# Interface edits in a minibinder against a bacterial GNAT-family acetyltransferase

Target, a bacterial acetyltransferase (GNAT) family protein or one domain of it: MQHTQHTPTPGTEPSRREPDGPEPVVQLTDTPAEEDLARIAAALDEFNVAETGVDDRRPLAVLVKDPGTGRVLGGMSGHTSLGLLFVESFHLPDELRGSGFGTAVLRAAEDEARRRGCRNAVLYTLSFQAPGFYEKHGWQVFGDVPCEPPGTSRVFMTKALT

Starting binder, 89 residues: NLSKEELINILVYKLIKNADDDDDDDDDYYARYFKGIIKLSSGEEVTPEEKAEIKKENPEAYELYESIKENGISLIEFMKKKKEFKKSQ

The predicted pose of the binder on its target:
Amino acid sequence: MQHTQHTPTPGTEPSRREPDGPEPVVQLTDTPAEEDLARIAAALDEFNVAETGVDDRRPLAVLVKDPGTGRVLGGMSGHTSLGLLFVESFHLPDELRGSGFGTAVLRAAEDEARRRGCRNAVLYTLSFQAPGFYEKHGWQVFGDVPCEPPGTSRVFMTKALT
Amino acid sequence: NLSKEELINILVYKLIKNADDDDDDDDDYYARYFKGIIKLSSGEEVTPEEKAEIKKENPEAYELYESIKENGISLIEFMKKKKEFKKSQ
């Protein structure tokens, strides 16, 4: 990191004073503090609110709870913001697949997003997960980015909720 | 005084028999059934009107859900047993 003083006015020798402390630096880390990440997210959110005049980010989850035990078995989580539904996580255990639970969870999330006034939805998934499930429900691929291992990709999907 | 295992077996049998009886009816029998399960399982409070509609549209699914809930039956074990029974048919 650079630890330097700005040079004095042109035509004079630099003063001999020490810097008062560390200068601002660009720092890379793969162990960021949670507080620092929260500061970045809050700053971006504040900027977006100022630009749009809208502060409407709202979490959304559709949970599949075991009625006998009360335990959450799976479902989806995400949020709505600026007329968009973001589906961030979607998971069901194998025992619940192929029996309509996935359809019910996705439909409930879409219906709540519509009730909130959302007009579009977006998600991304991996090509070996189930993009065909989303396509069957009217989602369309709009982007595909190769990733590891070879032959796989990150698939970006959208759906109009109108 | 049925054990949970005995009750699971009875409820699985009823579910599969009703699905077979509905072969000529609406394809979305499981979607209607699971809509009630999802609504009641999501932790959202089901309104009396929603409860009445589920009971009217599919009374067997409603009674099945209530039996699973009242007896503390694991939905995972119930669905696993259902799939195993279905394969043996």

The target site comprised a hydrophobic patch (V64, L73, L96, F101 and A104), a loop bearing D66 and P67, and an acidic edge at D94 and E95. Binder helices 2 and 5 covered the patch, helix 4 rested against the loop, and helix 5 also reached the edge. All structures and binding effects described here were computed and would need to be confirmed by experiment. Each variant was compared with the reference, the best design up to that point, and all edits were made in the binder.

## The P67 loop and the hydrophobic patch

Once G43→E + K69→P was introduced, the design became a far weaker predicted binder. G43 had only grazed target K65, while K69 in helix 4 had rested against target P67. The variant could not be placed reliably on the target. Proline lacks the backbone hydrogen-bond donor that a helix relies on and may have distorted helix 4, although replacing a flexible loop glycine could also have contributed.

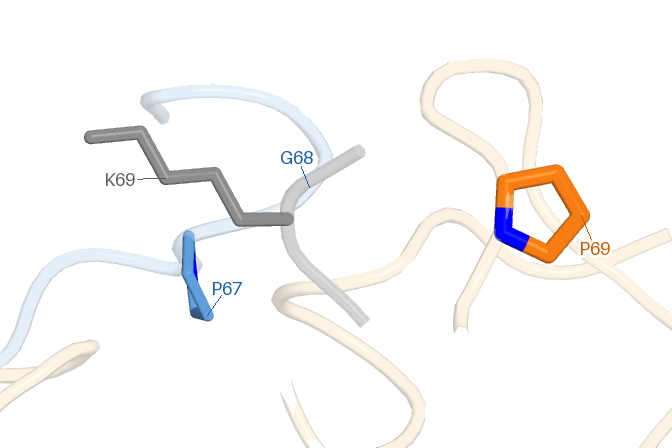
K69→P is overlaid on the reference pose, with the old side chain in gray, the new one in orange and target P67 and G68 in blue. Each close-up shows one of several predicted models, with close polar atoms joined by dashes; the discussion ignores those that don't recur across predictions.

F34→W + I38→E was predicted to make the binder hold the target less tightly. In helix 2, F34 had lain against target F101, and I38 against target V64 and A104. No dependable arrangement emerged for the variant. Burying a carboxylate on a nonpolar surface is costly, which made I38→E a plausible cause, but its effect was not separated from that of the bulkier tryptophan.

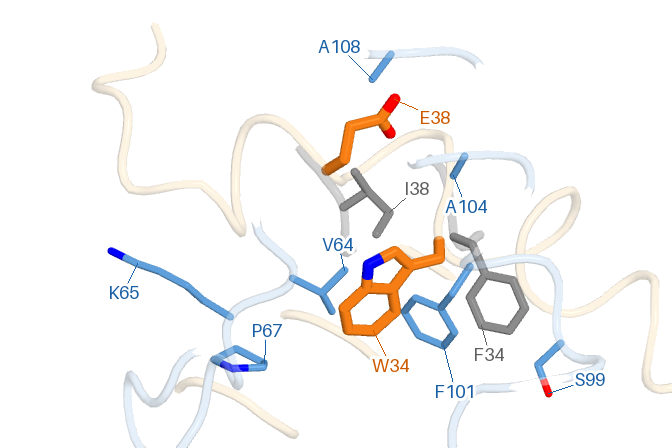
F34→W + I38→E is overlaid on the reference pose near target V64, F101 and A104.

For S42→N + I76→E, computed affinity was lower than that of the reference. S42 had made no lasting contact, whereas I76 in helix 5 had nestled among target L73, P93, E95 and L96. The new contacts were uncertain, but glutamate there would presumably give up hydrophobic packing and bring a negative charge close to target E95.

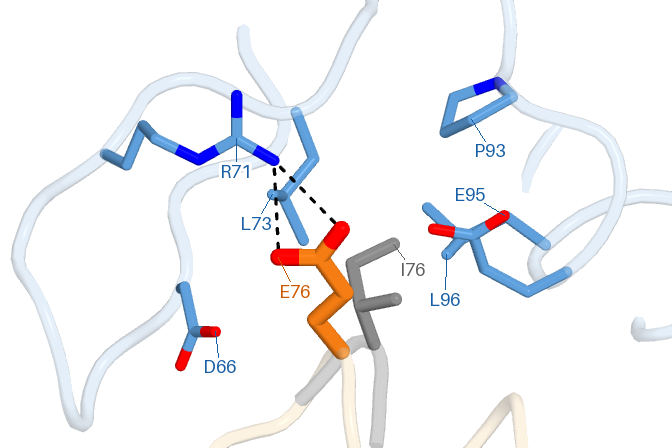
I76→E is shown with target L73, P93, E95 and L96.

The F34→Q + S74→K variant was expected to bind far worse. It removed the aromatic ring that had met target F101 and put a long, charged side chain at a loop position that had brushed target D66 and T69. No clear binding mode was found, and this variant alone could not apportion the loss.

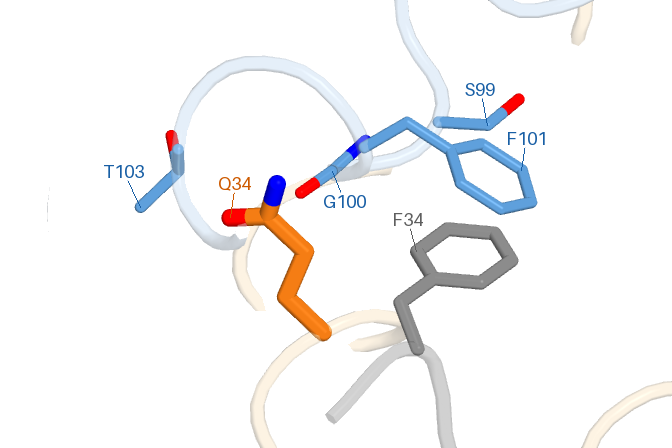
F34→Q is overlaid on the reference pose beside target S99, G100, F101 and T103.

With I38→E + S42→E in place, predicted binding became much weaker. The isoleucine that had covered target V64 and A104 was again replaced by a charge, and the binder had no settled position. Although S42 had lacked a regular partner, a second glutamate one helical turn away may have compounded the cost of burying the first.

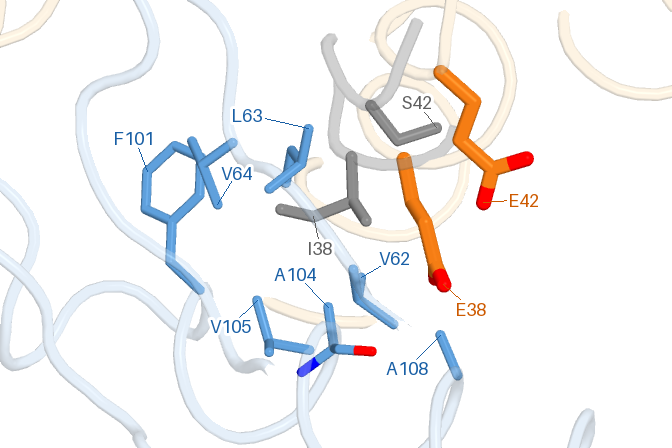
I38→E + S42→E is overlaid on the reference pose near target V62, V64, F101 and A104.

Y65→F + K81→L loosened the binder's modelled hold on the target. Y65 had leaned on target P67, and K81 had made no consistent contact. Phenylalanine kept the ring and removed only the hydroxyl, while leucine removed a charge from helix 5. The variant's placement was uncertain, and the contacts did not explain the decline.

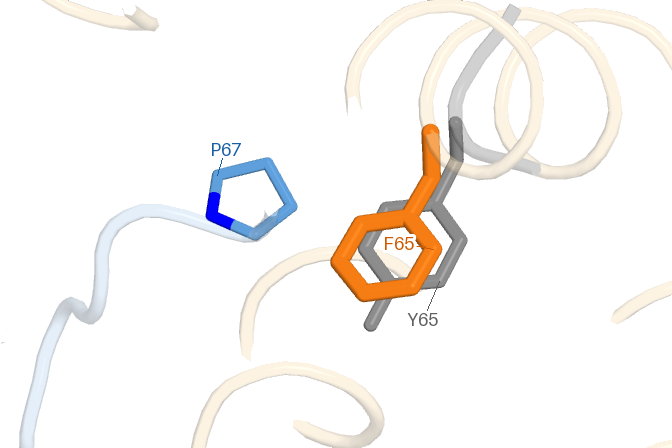
Y65→F is shown beside target P67.

The predicted affinity of F34→Q + S74→A was similar to that of the reference, and the edits were not kept. Q34 left target F101 and only skimmed A104, while binder L75 and M79 also lost contact with F101. A74 retained the serine's light contact with target D66 and T69. Because this variant differed from F34→Q + S74→K only at position 74, the earlier large loss probably depended on the lysine, which may have been too long for that spot.

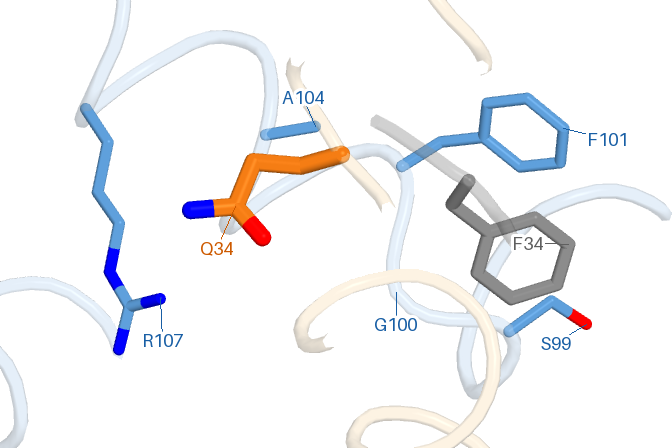
F34→Q is shown with target F101, A104 and R107.

The F34→L + I76→V variant was predicted to bind worse. Both side chains stayed hydrophobic but shrank, one opposite target F101 and the other opposite target L73, P93, E95 and L96. No reliable complex resulted. Since the ring at position 34 had been dispensable in the preceding variant, incomplete filling by valine was the likelier explanation, though it was not isolated.

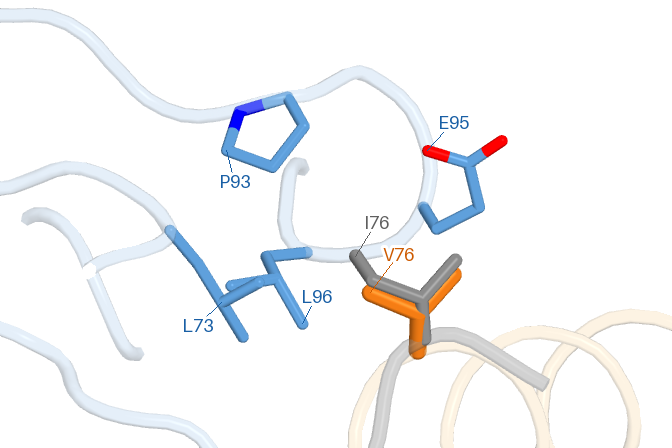
I76→V is shown among target L73, P93, E95 and L96.

## The binder's periphery and the helix 5 face

Once K14→P + E45→K was introduced, computed binding weakened. Neither residue had been in sustained contact with the target, so lost contacts could not directly explain the result or the variant's uncertain placement. Proline in helix 1 may have disturbed the fold that supported the interface.

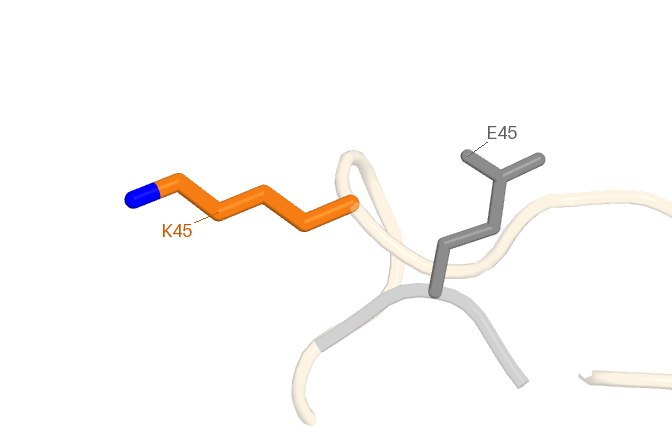
E45→K is shown with no target residue near enough to be drawn.

K69→S + L75→E made the binder far less tight in the prediction. L75 had been central, touching target D66, P67, L73, L96 and F101 and forming a backbone hydrogen bond to D66, while K69 had flanked P67. The variant found no well-defined position. A charge in this largely nonpolar pocket, next to an aspartate, was a likely cause, and shortening K69 may have added to it.

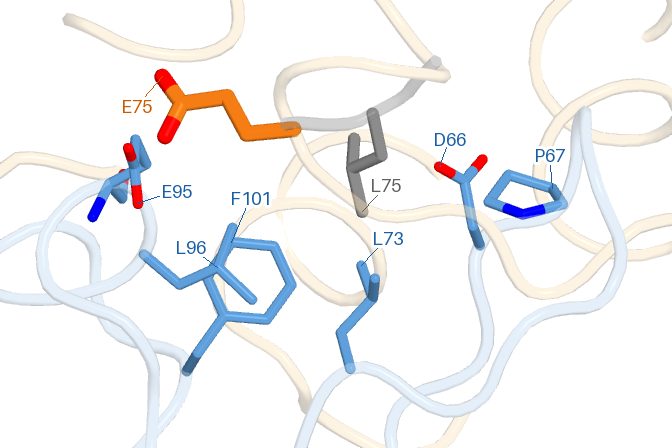
L75→E is overlaid on the reference pose among target D66, P67, L73, L96 and F101.

For D28→E + K83→R, predicted affinity was far higher, and this variant became the reference. D28 had had no stable partner, but E28, longer by one methylene, formed a salt bridge with target R107. R83 kept the lysine's hydrogen bonds to the backbone of target D94 and R97, though not E95, and binder L75 lost its packing against target D66 and L96. The new salt bridge offered a reasonable explanation, but the gain belonged to the pair of edits.

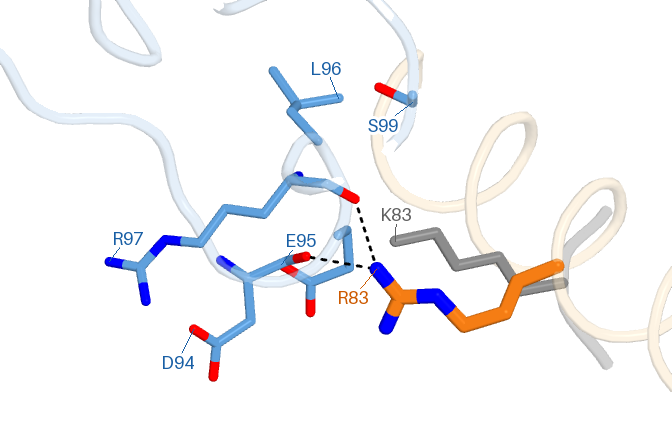
K83→R is shown with target D94, E95 and R97.

The L75→F + K80→E variant was expected to bind worse than this new reference. F75 preserved the leucine's contacts and added packing against target D66 and L96, and binder K82 gained a hydrogen bond to target S99. However, E80 placed a like charge beside target E95, where lysine had rested. Binder I38 also lost target V64, M79 lost F101, and R83 lost its bond to the R97 backbone. Charge repulsion, displacement by the larger ring, or both may have outweighed the added contacts.

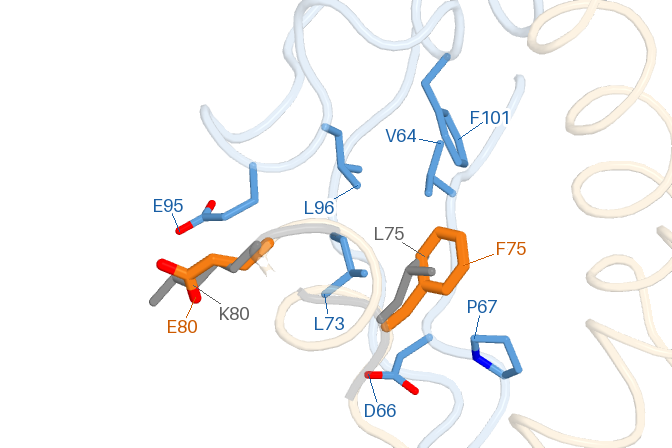
L75→F + K80→E is shown with target D66, L73, E95, L96 and F101.

With E28→F + I76→N introduced, the design became a much weaker predicted binder. Phenylalanine could not sustain the salt bridge to target R107, and asparagine put a polar amide where isoleucine had met target L73, P93 and L96. Either change could have contributed, and the variant's own contacts could not be established.

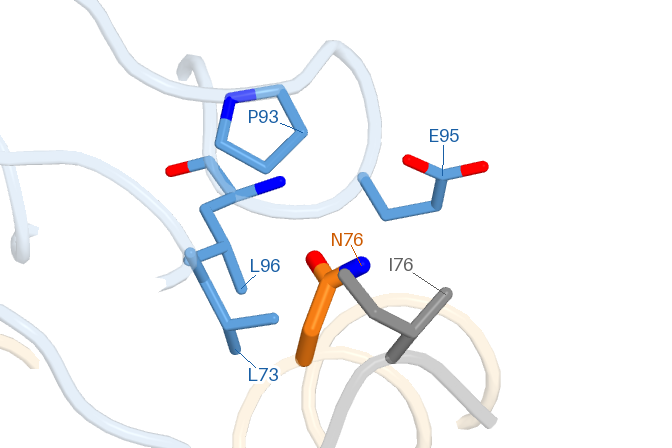
I76→N is overlaid on the reference pose near target L73, P93, E95 and L96.

A31→L + M79→Y sharply reduced the binder's computed grip on the target. In the reference, A31 had sat against target T103 and A104, and the flexible M79 against target L96 and F101. Both edits added bulk where the surfaces already met, so crowding was a plausible reason that no convincing complex formed.

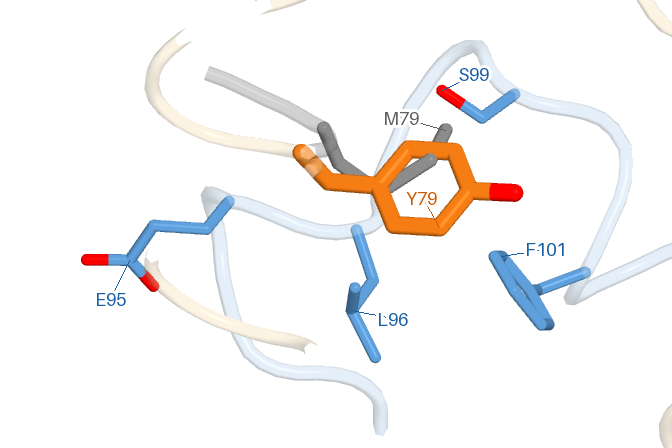
M79→Y is shown with target E95, L96, S99 and F101.

## Helix 4 and the acidic edge

Modelled affinity for Y65→P + I73→K was far below that of the reference. Binder Y65 had supported target P67, and binder I73 had lightly touched target D66 and G68. The variant's binding geometry was unresolved. Proline removed the aromatic surface and may have bent helix 4, although a role for the added charge could not be excluded.

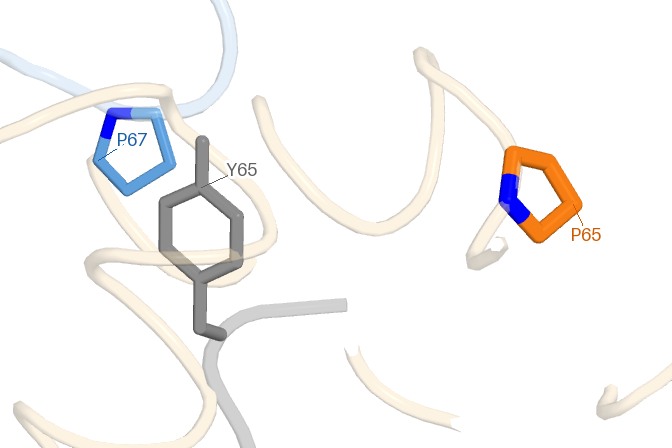
Y65→P is overlaid on the reference pose beside target P67.

The G36→Y + I68→L variant was predicted to bind better and became the reference. Y36, like the glycine, made no persistent target contact, and L68 met target P67 as isoleucine had. Elsewhere, binder L75 regained packing against target D66 and L96, and R83 gained a hydrogen bond to the target E95 backbone, while binder Y30 lost contact with target S99. Both new residues favor helices more than those they replaced, so the benefit may have come indirectly from steadier helices.

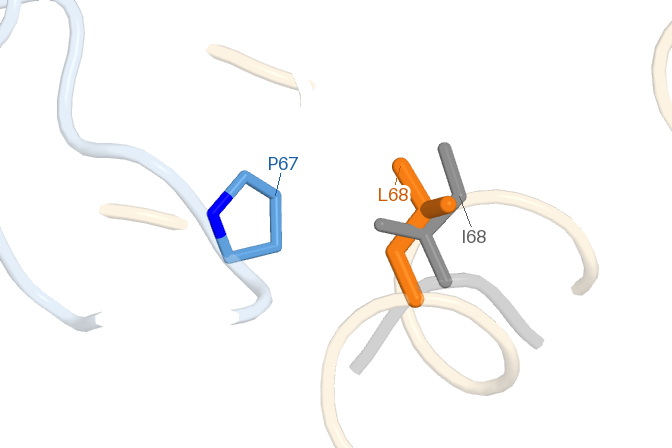
I68→L is shown beside target P67.

Once E63→N + R83→K was introduced, predicted binding was neither tighter nor weaker, and the reference was retained. Position 63 had no regular target partner in either form. K83 kept the hydrogen bonds to the backbone of target D94, E95 and R97, but lacked the arginine's salt bridge to D94 and its packing against E95. Those extra contacts therefore appeared to add little.

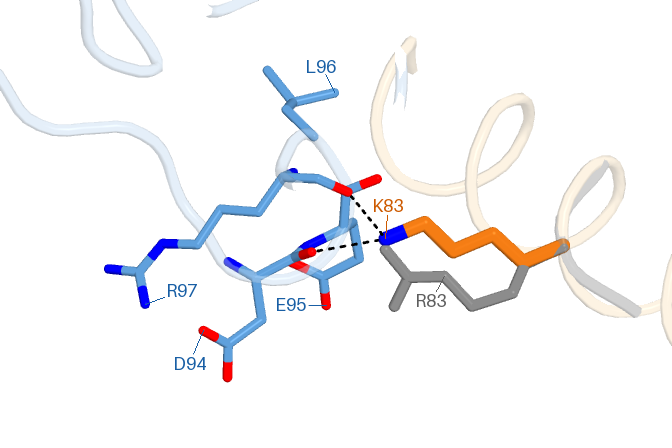
R83→K is shown with target D94, E95, L96 and R97.

D24→E + R83→K left the binder's computed hold about as before, and the reference again stood. Loop position 24 engaged the target with neither acid, and K83 once more bonded to the backbone of target D94, E95 and R97. The repeated tolerance of lysine suggested that the earlier large gain owed more to D28→E than to K83→R, although neither was tested alone.

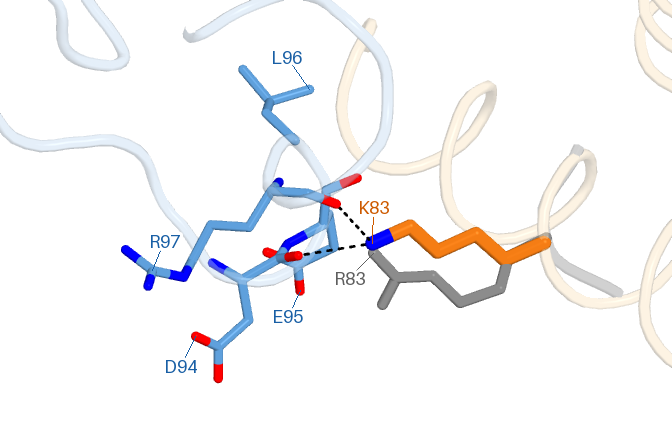
R83→K in this variant is shown beside target D94, E95, L96 and R97.

## The interface as a whole

The best design carried D28→E + G36→Y + I68→L + K83→R. It was predicted to bind far better than the starting binder, and its interface was modelled with confidence.

Final binder: NLSKEELINILVYKLIKNADDDDDDDDEYYARYFKYIIKLSSGEEVTPEEKAEIKKENPEAYELYESLKENGISLIEFMKKKREFKKSQ

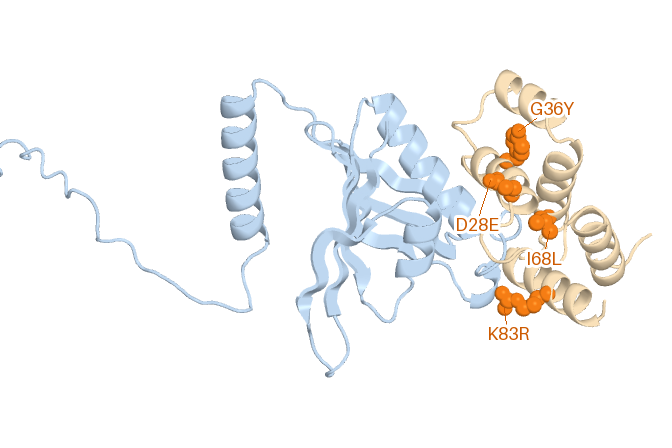
The whole final complex is shown with the target in pale blue, the binder in pale orange and the side chains that differ from the start as orange spheres.

The predictions favored a closely fitted hydrophobic center, with binder I38, L75, I76 and M79 covering target V64, L73, L96, F101 and A104, and binder Y65, L68 and K69 around target P67. F34 also met target F101, but glutamine was tolerated there alongside A74. At the margins, they favored a glutamate at position 28 to reach target R107, and either arginine or lysine at 83 to bond with the backbone of target D94, E95 and R97. Small side chains appeared to suit positions 31 and 74, lysine suited position 80 beside target E95, and Y36 with L68 helped as a pair.

The changes to avoid, inferred from paired edits, were charged or polar residues at positions 38, 75 and 76, a smaller side chain at 76, extra bulk at 31, 75 or 79, lysine at 74, an acid at 80, and proline within a helix.